Researcher: The target is a bacterial HEPN domain-containing protein.

Target sequence: MEQLKEDIGTRKDLCLYRIKTAKDNLRSARILLEAEEYKSANNRAYYAVFHALNAIHALNGNAFKRHKEAIANFNKNYVKTEIFPRSIGRKIGEAEEIRHASDYDDFYIASREESQRQVIVAEEFIQMVEEYCEKIADDESKTGECTEK

Starting minibinder: NEKEEVLKVLIDQAAMIIQEMKEKIEEEEEDKSGGSKKKKAIFLVKKAEWLIRLIKKIPELKEEIKKEQ

Co-folded model of the target and the binder:
Amino acid sequence: MEQLKEDIGTRKDLCLYRIKTAKDNLRSARILLEAEEYKSANNRAYYAVFHALNAIHALNGNAFKRHKEAIANFNKNYVKTEIFPRSIGRKIGEAEEIRHASDYDDFYIASREESQRQVIVAEEFIQMVEEYCEKIADDESKTGECTEK
Amino acid sequence: NEKEEVLKVLIDQAAMIIQEMKEKIEEEEEDKSGGSKKKKAIFLVKKAEWLIRLIKKIPELKEEIKKEQ
């Protein structure tokens, strides 16, 4: 884990950029799903989840070189603590397993039903991340006004 | 149209596969184990196979779009 050096305003900008990137990947996943490109749809849905997850890390000044470390830290600090529902932690884990199988398992076959579920998970998670980031921005506004004296 | 939008996304997907391969190649190995090198090779071969499949689809889709114009 690496602590970001930028101030809070820069962290907020990076967070918003990563949410936008997550949404771009989700749009691509939907297009690929409709085109029956299920492996590619799963890949884009995973990156939608991953970028949204990293938007949370950016907001809190953390960076991770490896996908597994970013996900493990998120689960430890945001899912186990119930800041995010435990169900989303399981769904993120499934998305990671699908990515791993796609990258390394010769017998893996992507299905339409699997891709439909992964797109739904990505939609759900991005919405949760947006709501979390909006809540944190509002709370920091109040804290900044009250405590800086 | 829908097919043109799919074509654009397929081209972008191919670019993403190439980027994933670049990042895997530049990834430092944590140890000297043969398992780490073997996993990297598997990853790259599978991405190359996937890339080839997408590359074959792109001209087919372009031809379909052309016929509808």

Modeller: All structures and binding outcomes here are computed, and none has been measured.

Researcher: The first trial is K46N, in the binder's second helix. What does the lysine touch?

Modeller: Lys46 rests against the target's Asp103 and Tyr104, hydrogen-bonds to the Asp105 backbone and forms a salt bridge with Asp106, but lies near the target's like-charged Lys39. Predicted affinity is about unchanged by the mutation, so the starting sequence remains the working design. Asparagine hydrogen-bonds to Asp106 and the Asp103 backbone, which, with less repulsion, may offset the lost salt bridge.

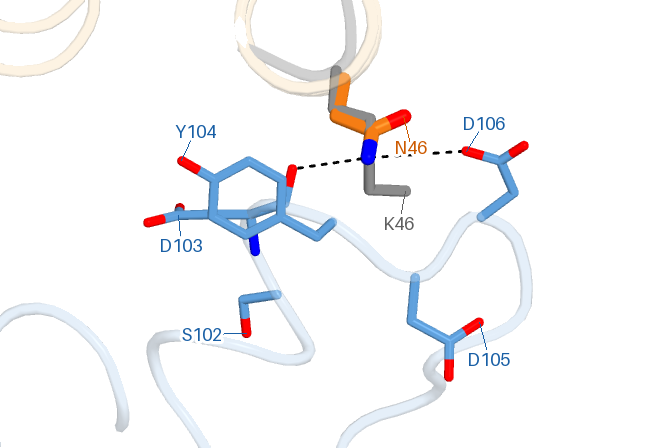
K46N beside target residues Ser102 to Asp106, with the old side chain gray, the new one orange and the target's residues blue. Here and below, any dashes link polar atoms that lie close in one sampled model; the text counts only contacts that most of the models share.

Researcher: What about K39Y, where the binder's own Lys39 leans on the target's Tyr104?

Modeller: It scores far below the working design and is dropped. The complex has no reliable predicted arrangement, so the contacts cannot tell us why.

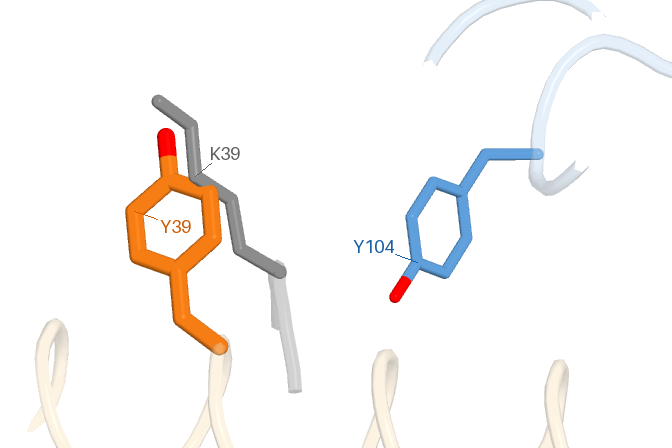
K39Y with the target's Tyr104.

Researcher: E2K reverses a charge at the start of the first helix. Does Glu2 reach the target?

Modeller: Not consistently. Predicted binding hardly moves, and Glu2 stays. The lysine only grazes the target's Glu34, probably too lightly to matter. The binder's Lys39 also leaves Tyr104, so that contact seems dispensable.

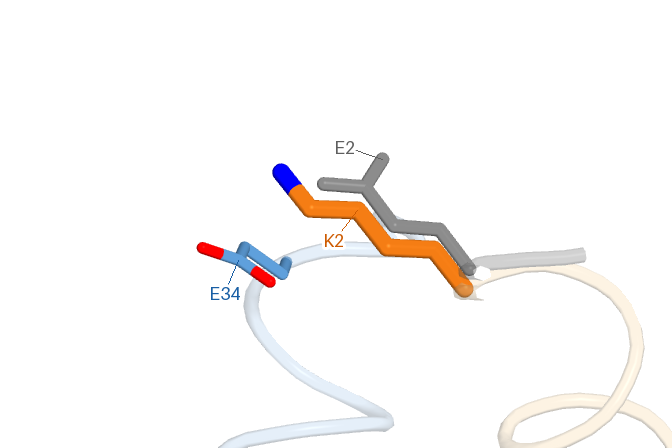
E2K with the target's Glu34.

Researcher: And W50H, in the second helix?

Modeller: Trp50 lies against the target's Lys39, Ser40 and Asn43, with a hydrogen bond to Ser40. The mutation is predicted to weaken binding greatly and is not kept. Histidine merely brushes the target's Asp103, while the binder's Leu10 loses Glu37 and its Lys39 and Ile42 lose Tyr104. Such scattered losses suggest that the whole binder sits differently.

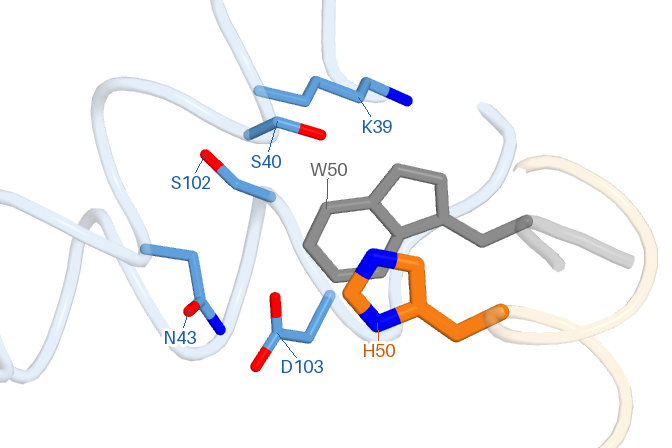
W50H with the target's Lys39, Ser40, Asn43, Ser102 and Asp103.

Researcher: In the first helix, Val6 touches the target's Ala35. How does V6L fare?

Modeller: Predicted affinity rises, and V6L enters the working design. Leucine keeps Ala35 and also reaches the target's Ile31, although the binder's Leu10 eases away from Glu37. The longer side chain probably covers this hydrophobic patch better, and leucine also favors a helix more than valine does.

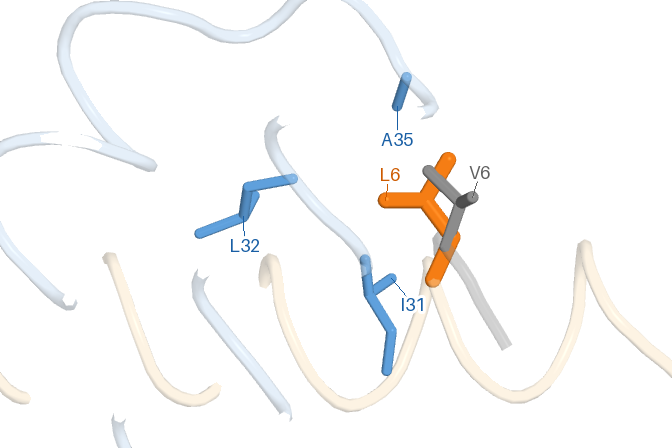
V6L with the target's Ile31, Leu32 and Ala35.

Researcher: What does E20Y do, further along that helix?

Modeller: Glu20 hydrogen-bonds to the target's Asn43 and Tyr47 and lies against the Tyr47 ring. The mutant scores level with the working design, which keeps glutamate. Tyrosine retains the bond to Asn43 and the contact with Tyr47, though the bond to Tyr47 goes, as does the binder's Met16 contact with it. A ring tipped with a hydroxyl apparently covers enough of the same role.

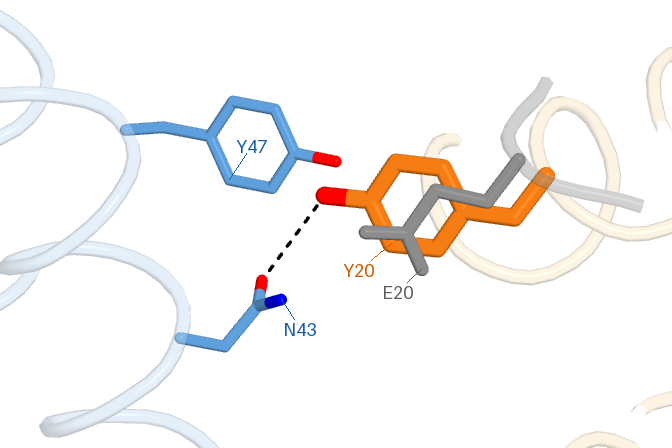
E20Y with the target's Asn43 and Tyr47.

Researcher: L6I swaps the leucine against the target's Ile31 and Ala35 for its isomer. What happens?

Modeller: Predicted affinity falls sharply, so leucine stays. Isoleucine touches the same residues, but the binder's Glu2 comes near the target's like-charged Glu34, and Glu20 loses its bond to Asn43. That does not fully explain so large a drop. Isoleucine, like valine, branches next to the backbone, which may suit this helical position less well.

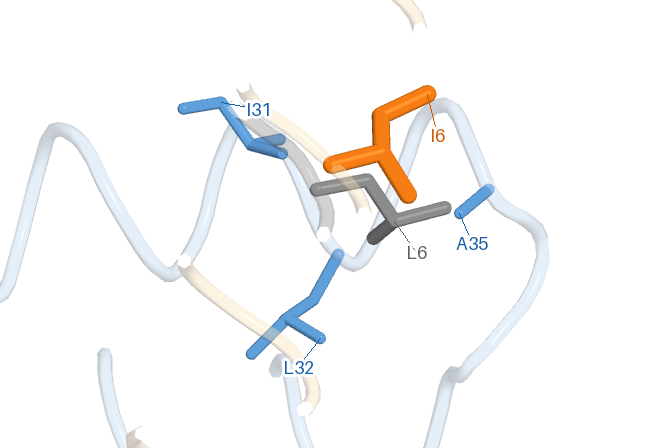
L6I with the target's Ile31, Leu32 and Ala35.

Researcher: And L6W, on that same patch of Ile31 and Ala35?

Modeller: It scores below the working design and is set aside. Tryptophan keeps those contacts and adds the target's Glu34, and the binder's Leu10 regains Glu37. Touching more does not guarantee a better fit, and the large ring may be awkward on this small patch.

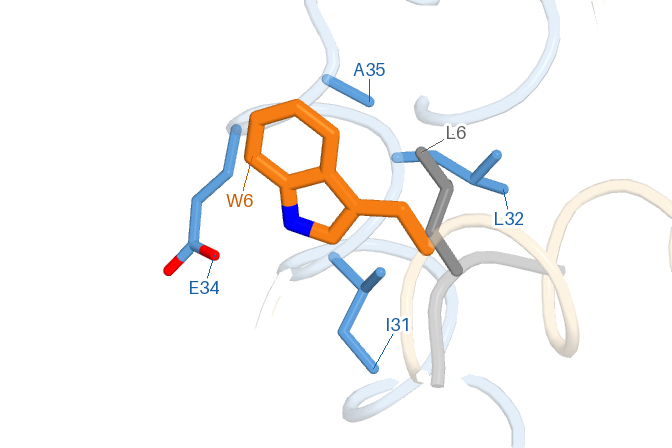
L6W with the target's Ile31, Leu32, Glu34 and Ala35.

Researcher: In the second helix, Arg53 forms a salt bridge with the target's Glu37. What comes of R53E?

Modeller: Little changes in predicted affinity, and arginine is retained. The bridge disappears, and glutamate makes only glancing contact with the target's Lys39. The pair may contribute little because water competes for exposed charges.

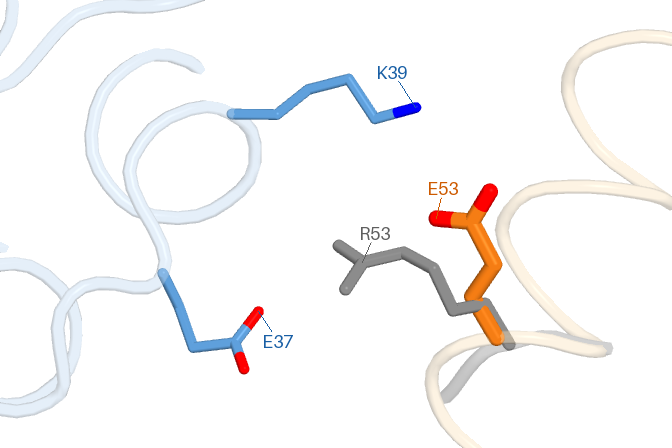
R53E with the target's Glu37 and Lys39.

Researcher: How does K46N behave with Leu6 in place?

Modeller: Here Lys46 touches the target's Asp103 and Tyr104, pairs with Asp106 and remains near Lys39. The mutant again scores about the same and is not adopted. Asparagine hydrogen-bonds to the Asp103 backbone, while the binder's Glu20 loses its bond to Asn43. Neither that bond nor the Asp106 bridge seems essential alone.

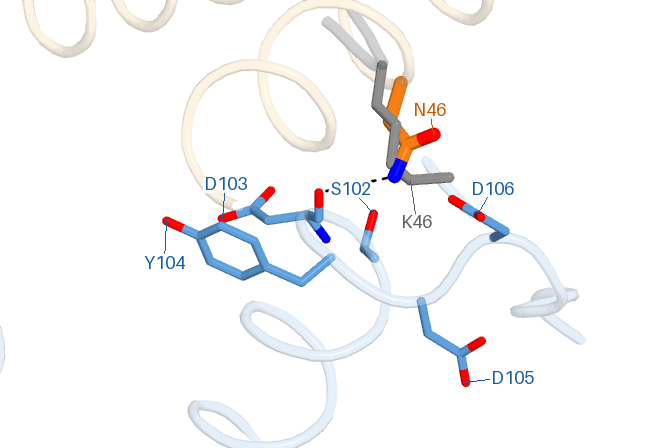
K46N with target residues Ser102 to Asp106.

Researcher: One helical turn away, Ile42 sits against the target's Tyr104. What about I42R?

Modeller: It is predicted to leave binding much as it is, so Ile42 stays. Arginine gives up Tyr104 and forms a salt bridge with the target's Asp106, apparently an even trade.

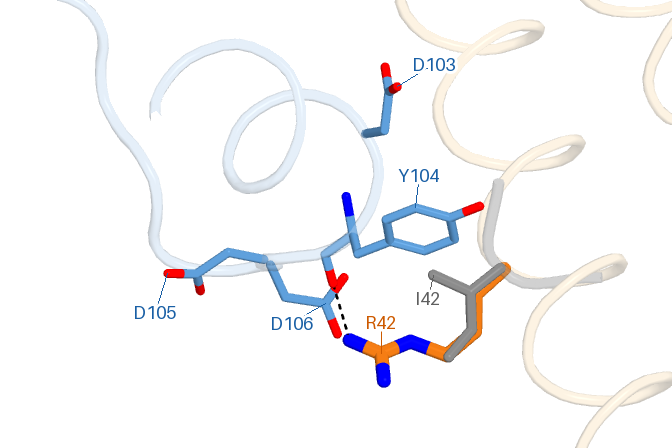
I42R with target residues Asp103 to Asp106.

Researcher: What does E5D change in the first helix?

Modeller: Glu5 pairs with the target's Arg27 and touches Ile31. Predicted affinity holds steady, and the working design is unaltered. The shorter aspartate keeps the salt bridge but loses Ile31, suggesting that this residue's contact with Ile31 adds little.

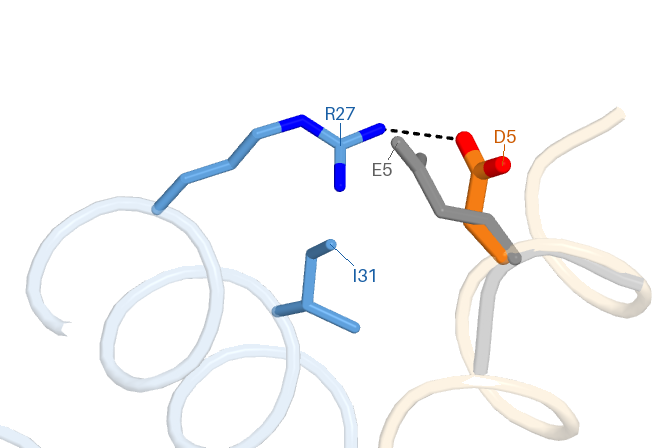
E5D with the target's Arg27 and Ile31.

Researcher: What does W50H do in the Leu6 design?

Modeller: Trp50 still meets the target's Lys39, Ser40 and Asn43 and hydrogen-bonds to Ser40. This time the mutation is predicted to strengthen binding, and it joins V6L in the working design. Histidine keeps Lys39 and Ser40, including the hydrogen bond, and the binder's Asp12 gains a backbone hydrogen bond with the target's Arg44.

The only sequence difference from the earlier W50H trial is Leu6. It may steady the binder enough for the smaller ring to stay on Ser40. A mutation's predicted effect can thus reverse with a change on another helix.

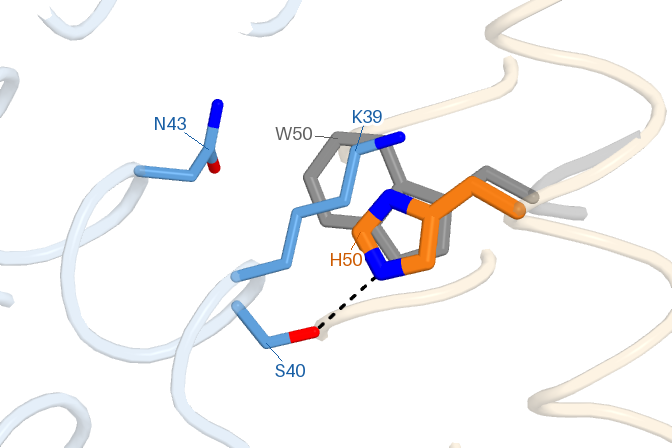
W50H with the target's Lys39, Ser40 and Asn43.

Researcher: With Ile42 still against the target's Tyr104, how does I42K compare?

Modeller: It scores about even and is not carried forward. Lysine keeps Tyr104 and pairs with the target's Asp106, but the binder's Lys46 loses its own bridge to Asp106. The salt bridge seems simply to change hands.

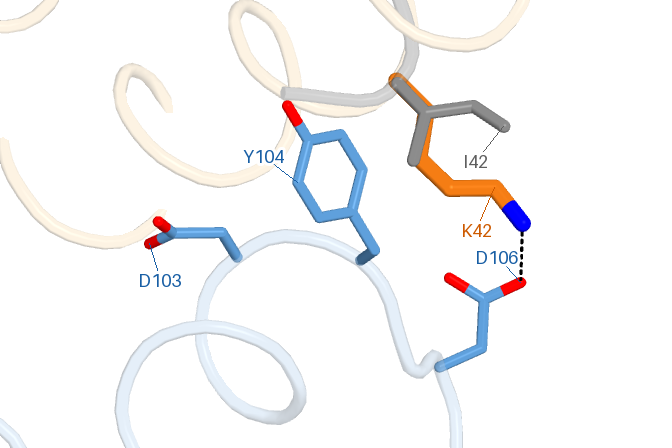
I42K with the target's Asp103, Tyr104 and Asp106.

Researcher: Leu10, in the first helix, only skims the target's Leu32 and Glu37. What follows from L10E?

Modeller: A large fall in predicted affinity, so Leu10 is kept. The new glutamate sits near the target's Glu37. The binder's Asp12 loses its backbone bond with Arg44, and Gln13 loses both Ser40 and its bond to Asn43. Repulsion between the acids probably displaces this stretch of helix, so even a lightly touching position can restrict the choice of charge.

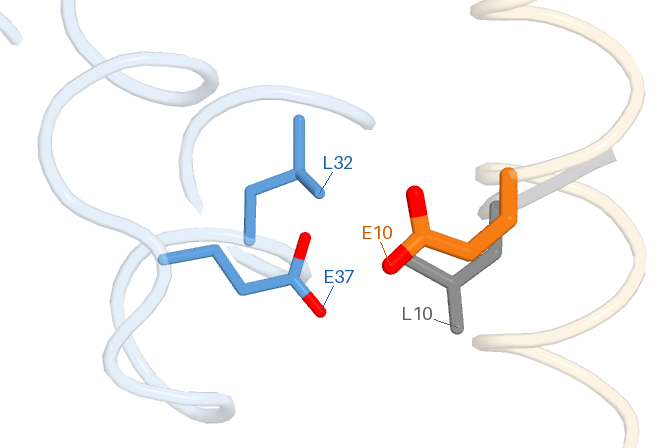
L10E with the target's Leu32 and Glu37.

Researcher: And F43M, in the second helix?

Modeller: Phe43 lies against the target's Asp103 and Tyr104. The mutant scores far below the working design and is discarded. Methionine keeps only Tyr104. The binder's Lys24 and Ile42 lose Tyr104, and Asp12 loses a salt bridge with Arg44. Like charges also approach, with the binder's Glu20 near Asp103 and its Lys47 near the target's Arg99. The rigid ring may position the binder in a way that flexible methionine cannot.

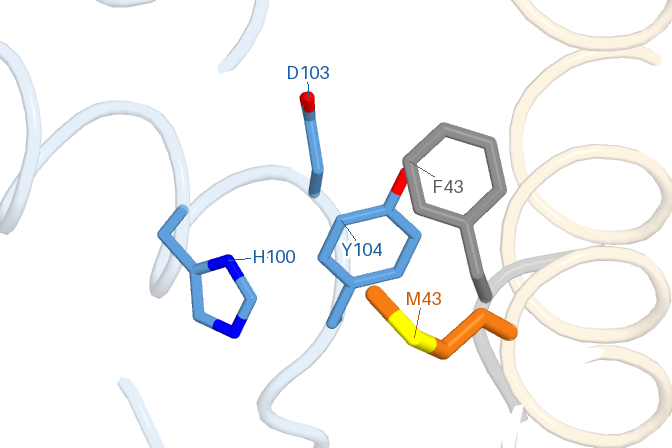
F43M with the target's His100, Asp103 and Tyr104.

Researcher: In the first helix, Met16 contacts the target's Arg44 and Tyr47. What about M16F?

Modeller: Predicted binding is essentially the same, and methionine remains. Phenylalanine keeps those contacts and adds the target's Asn43, while the binder's Asp12 loses its backbone bond with Arg44. The site seems to accept either hydrophobic shape.

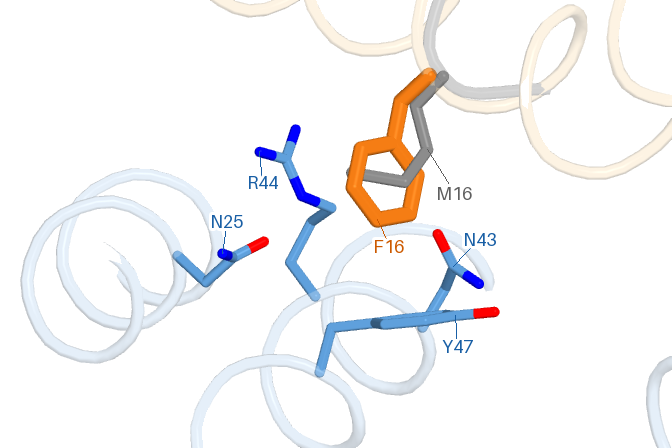
M16F with the target's Asn25, Asn43, Arg44 and Tyr47.

Researcher: How does E20M turn out?

Modeller: Glu20 still rests on the target's Tyr47 and hydrogen-bonds to it and to Asn43. Predicted affinity falls steeply, so glutamate stays. Methionine touches the target's Asp103 instead, the binder's Asp12 loses its Arg44 salt bridge, and Lys24 and Ile42 lose Tyr104. Since tyrosine is tolerated here, the position probably needs a good hydrogen-bonding group rather than a negative charge.

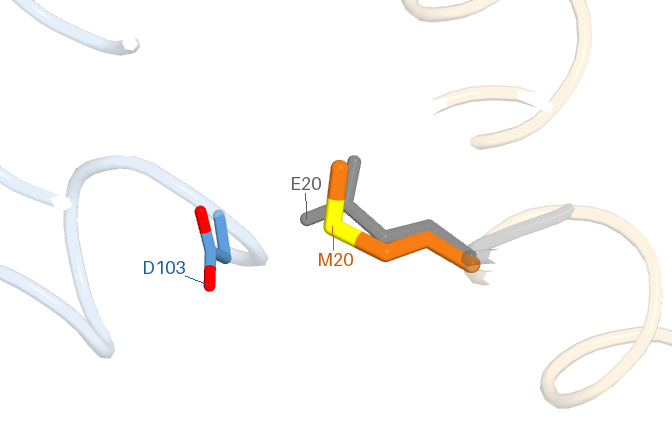
E20M with the target's Asp103, the old binder laid onto the new pose.

Researcher: Which design is best overall?

Modeller: The one carrying V6L and W50H. It scores far above the start, and its interface is predicted with confidence.

Final sequence: NEKEELLKVLIDQAAMIIQEMKEKIEEEEEDKSGGSKKKKAIFLVKKAEHLIRLIKKIPELKEEIKKEQ

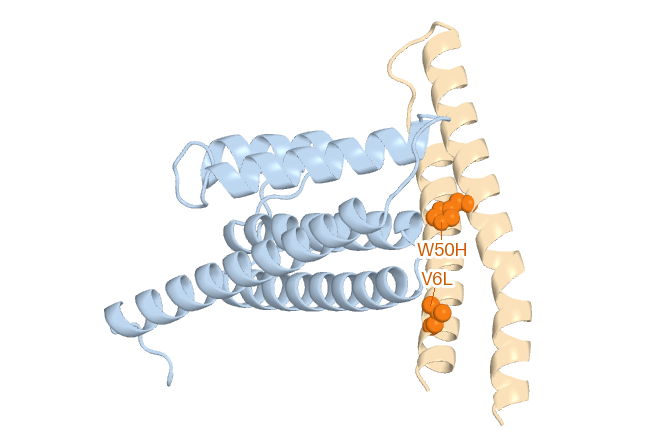
The whole final complex, with the target pale blue, the binder pale orange and the side chains that differ from the start as orange spheres.

Researcher: What does this target want from a binder?

Modeller: On the first helix, the predictions favor leucine at position 6 against the target's Ile31 and Ala35, with Val9 covering Ser28, Ile31 and Leu32. Asp12 and Gln13 engage the target's Arg44, and Gln13 also bonds to Asn43, though positions 9, 12 and 13 are not varied here. Position 16 takes methionine or phenylalanine against Arg44 and Tyr47, and position 20 prefers a hydrogen-bonding side chain, glutamate or tyrosine, facing Asn43 and Tyr47.

On the second helix, they favor phenylalanine at 43 against the target's Asp103 and Tyr104, and a ring at 50 that hydrogen-bonds to Ser40, with histidine preferred only when Leu6 is present. Positions 2, 5, 42, 46 and 53 tolerate the substitutions tried, and adding or removing a salt bridge there makes little predicted difference.

The predictions disfavor isoleucine or tryptophan at 6, glutamate at 10 beside the target's Glu37, methionine at 20 or 43, and tyrosine at 39.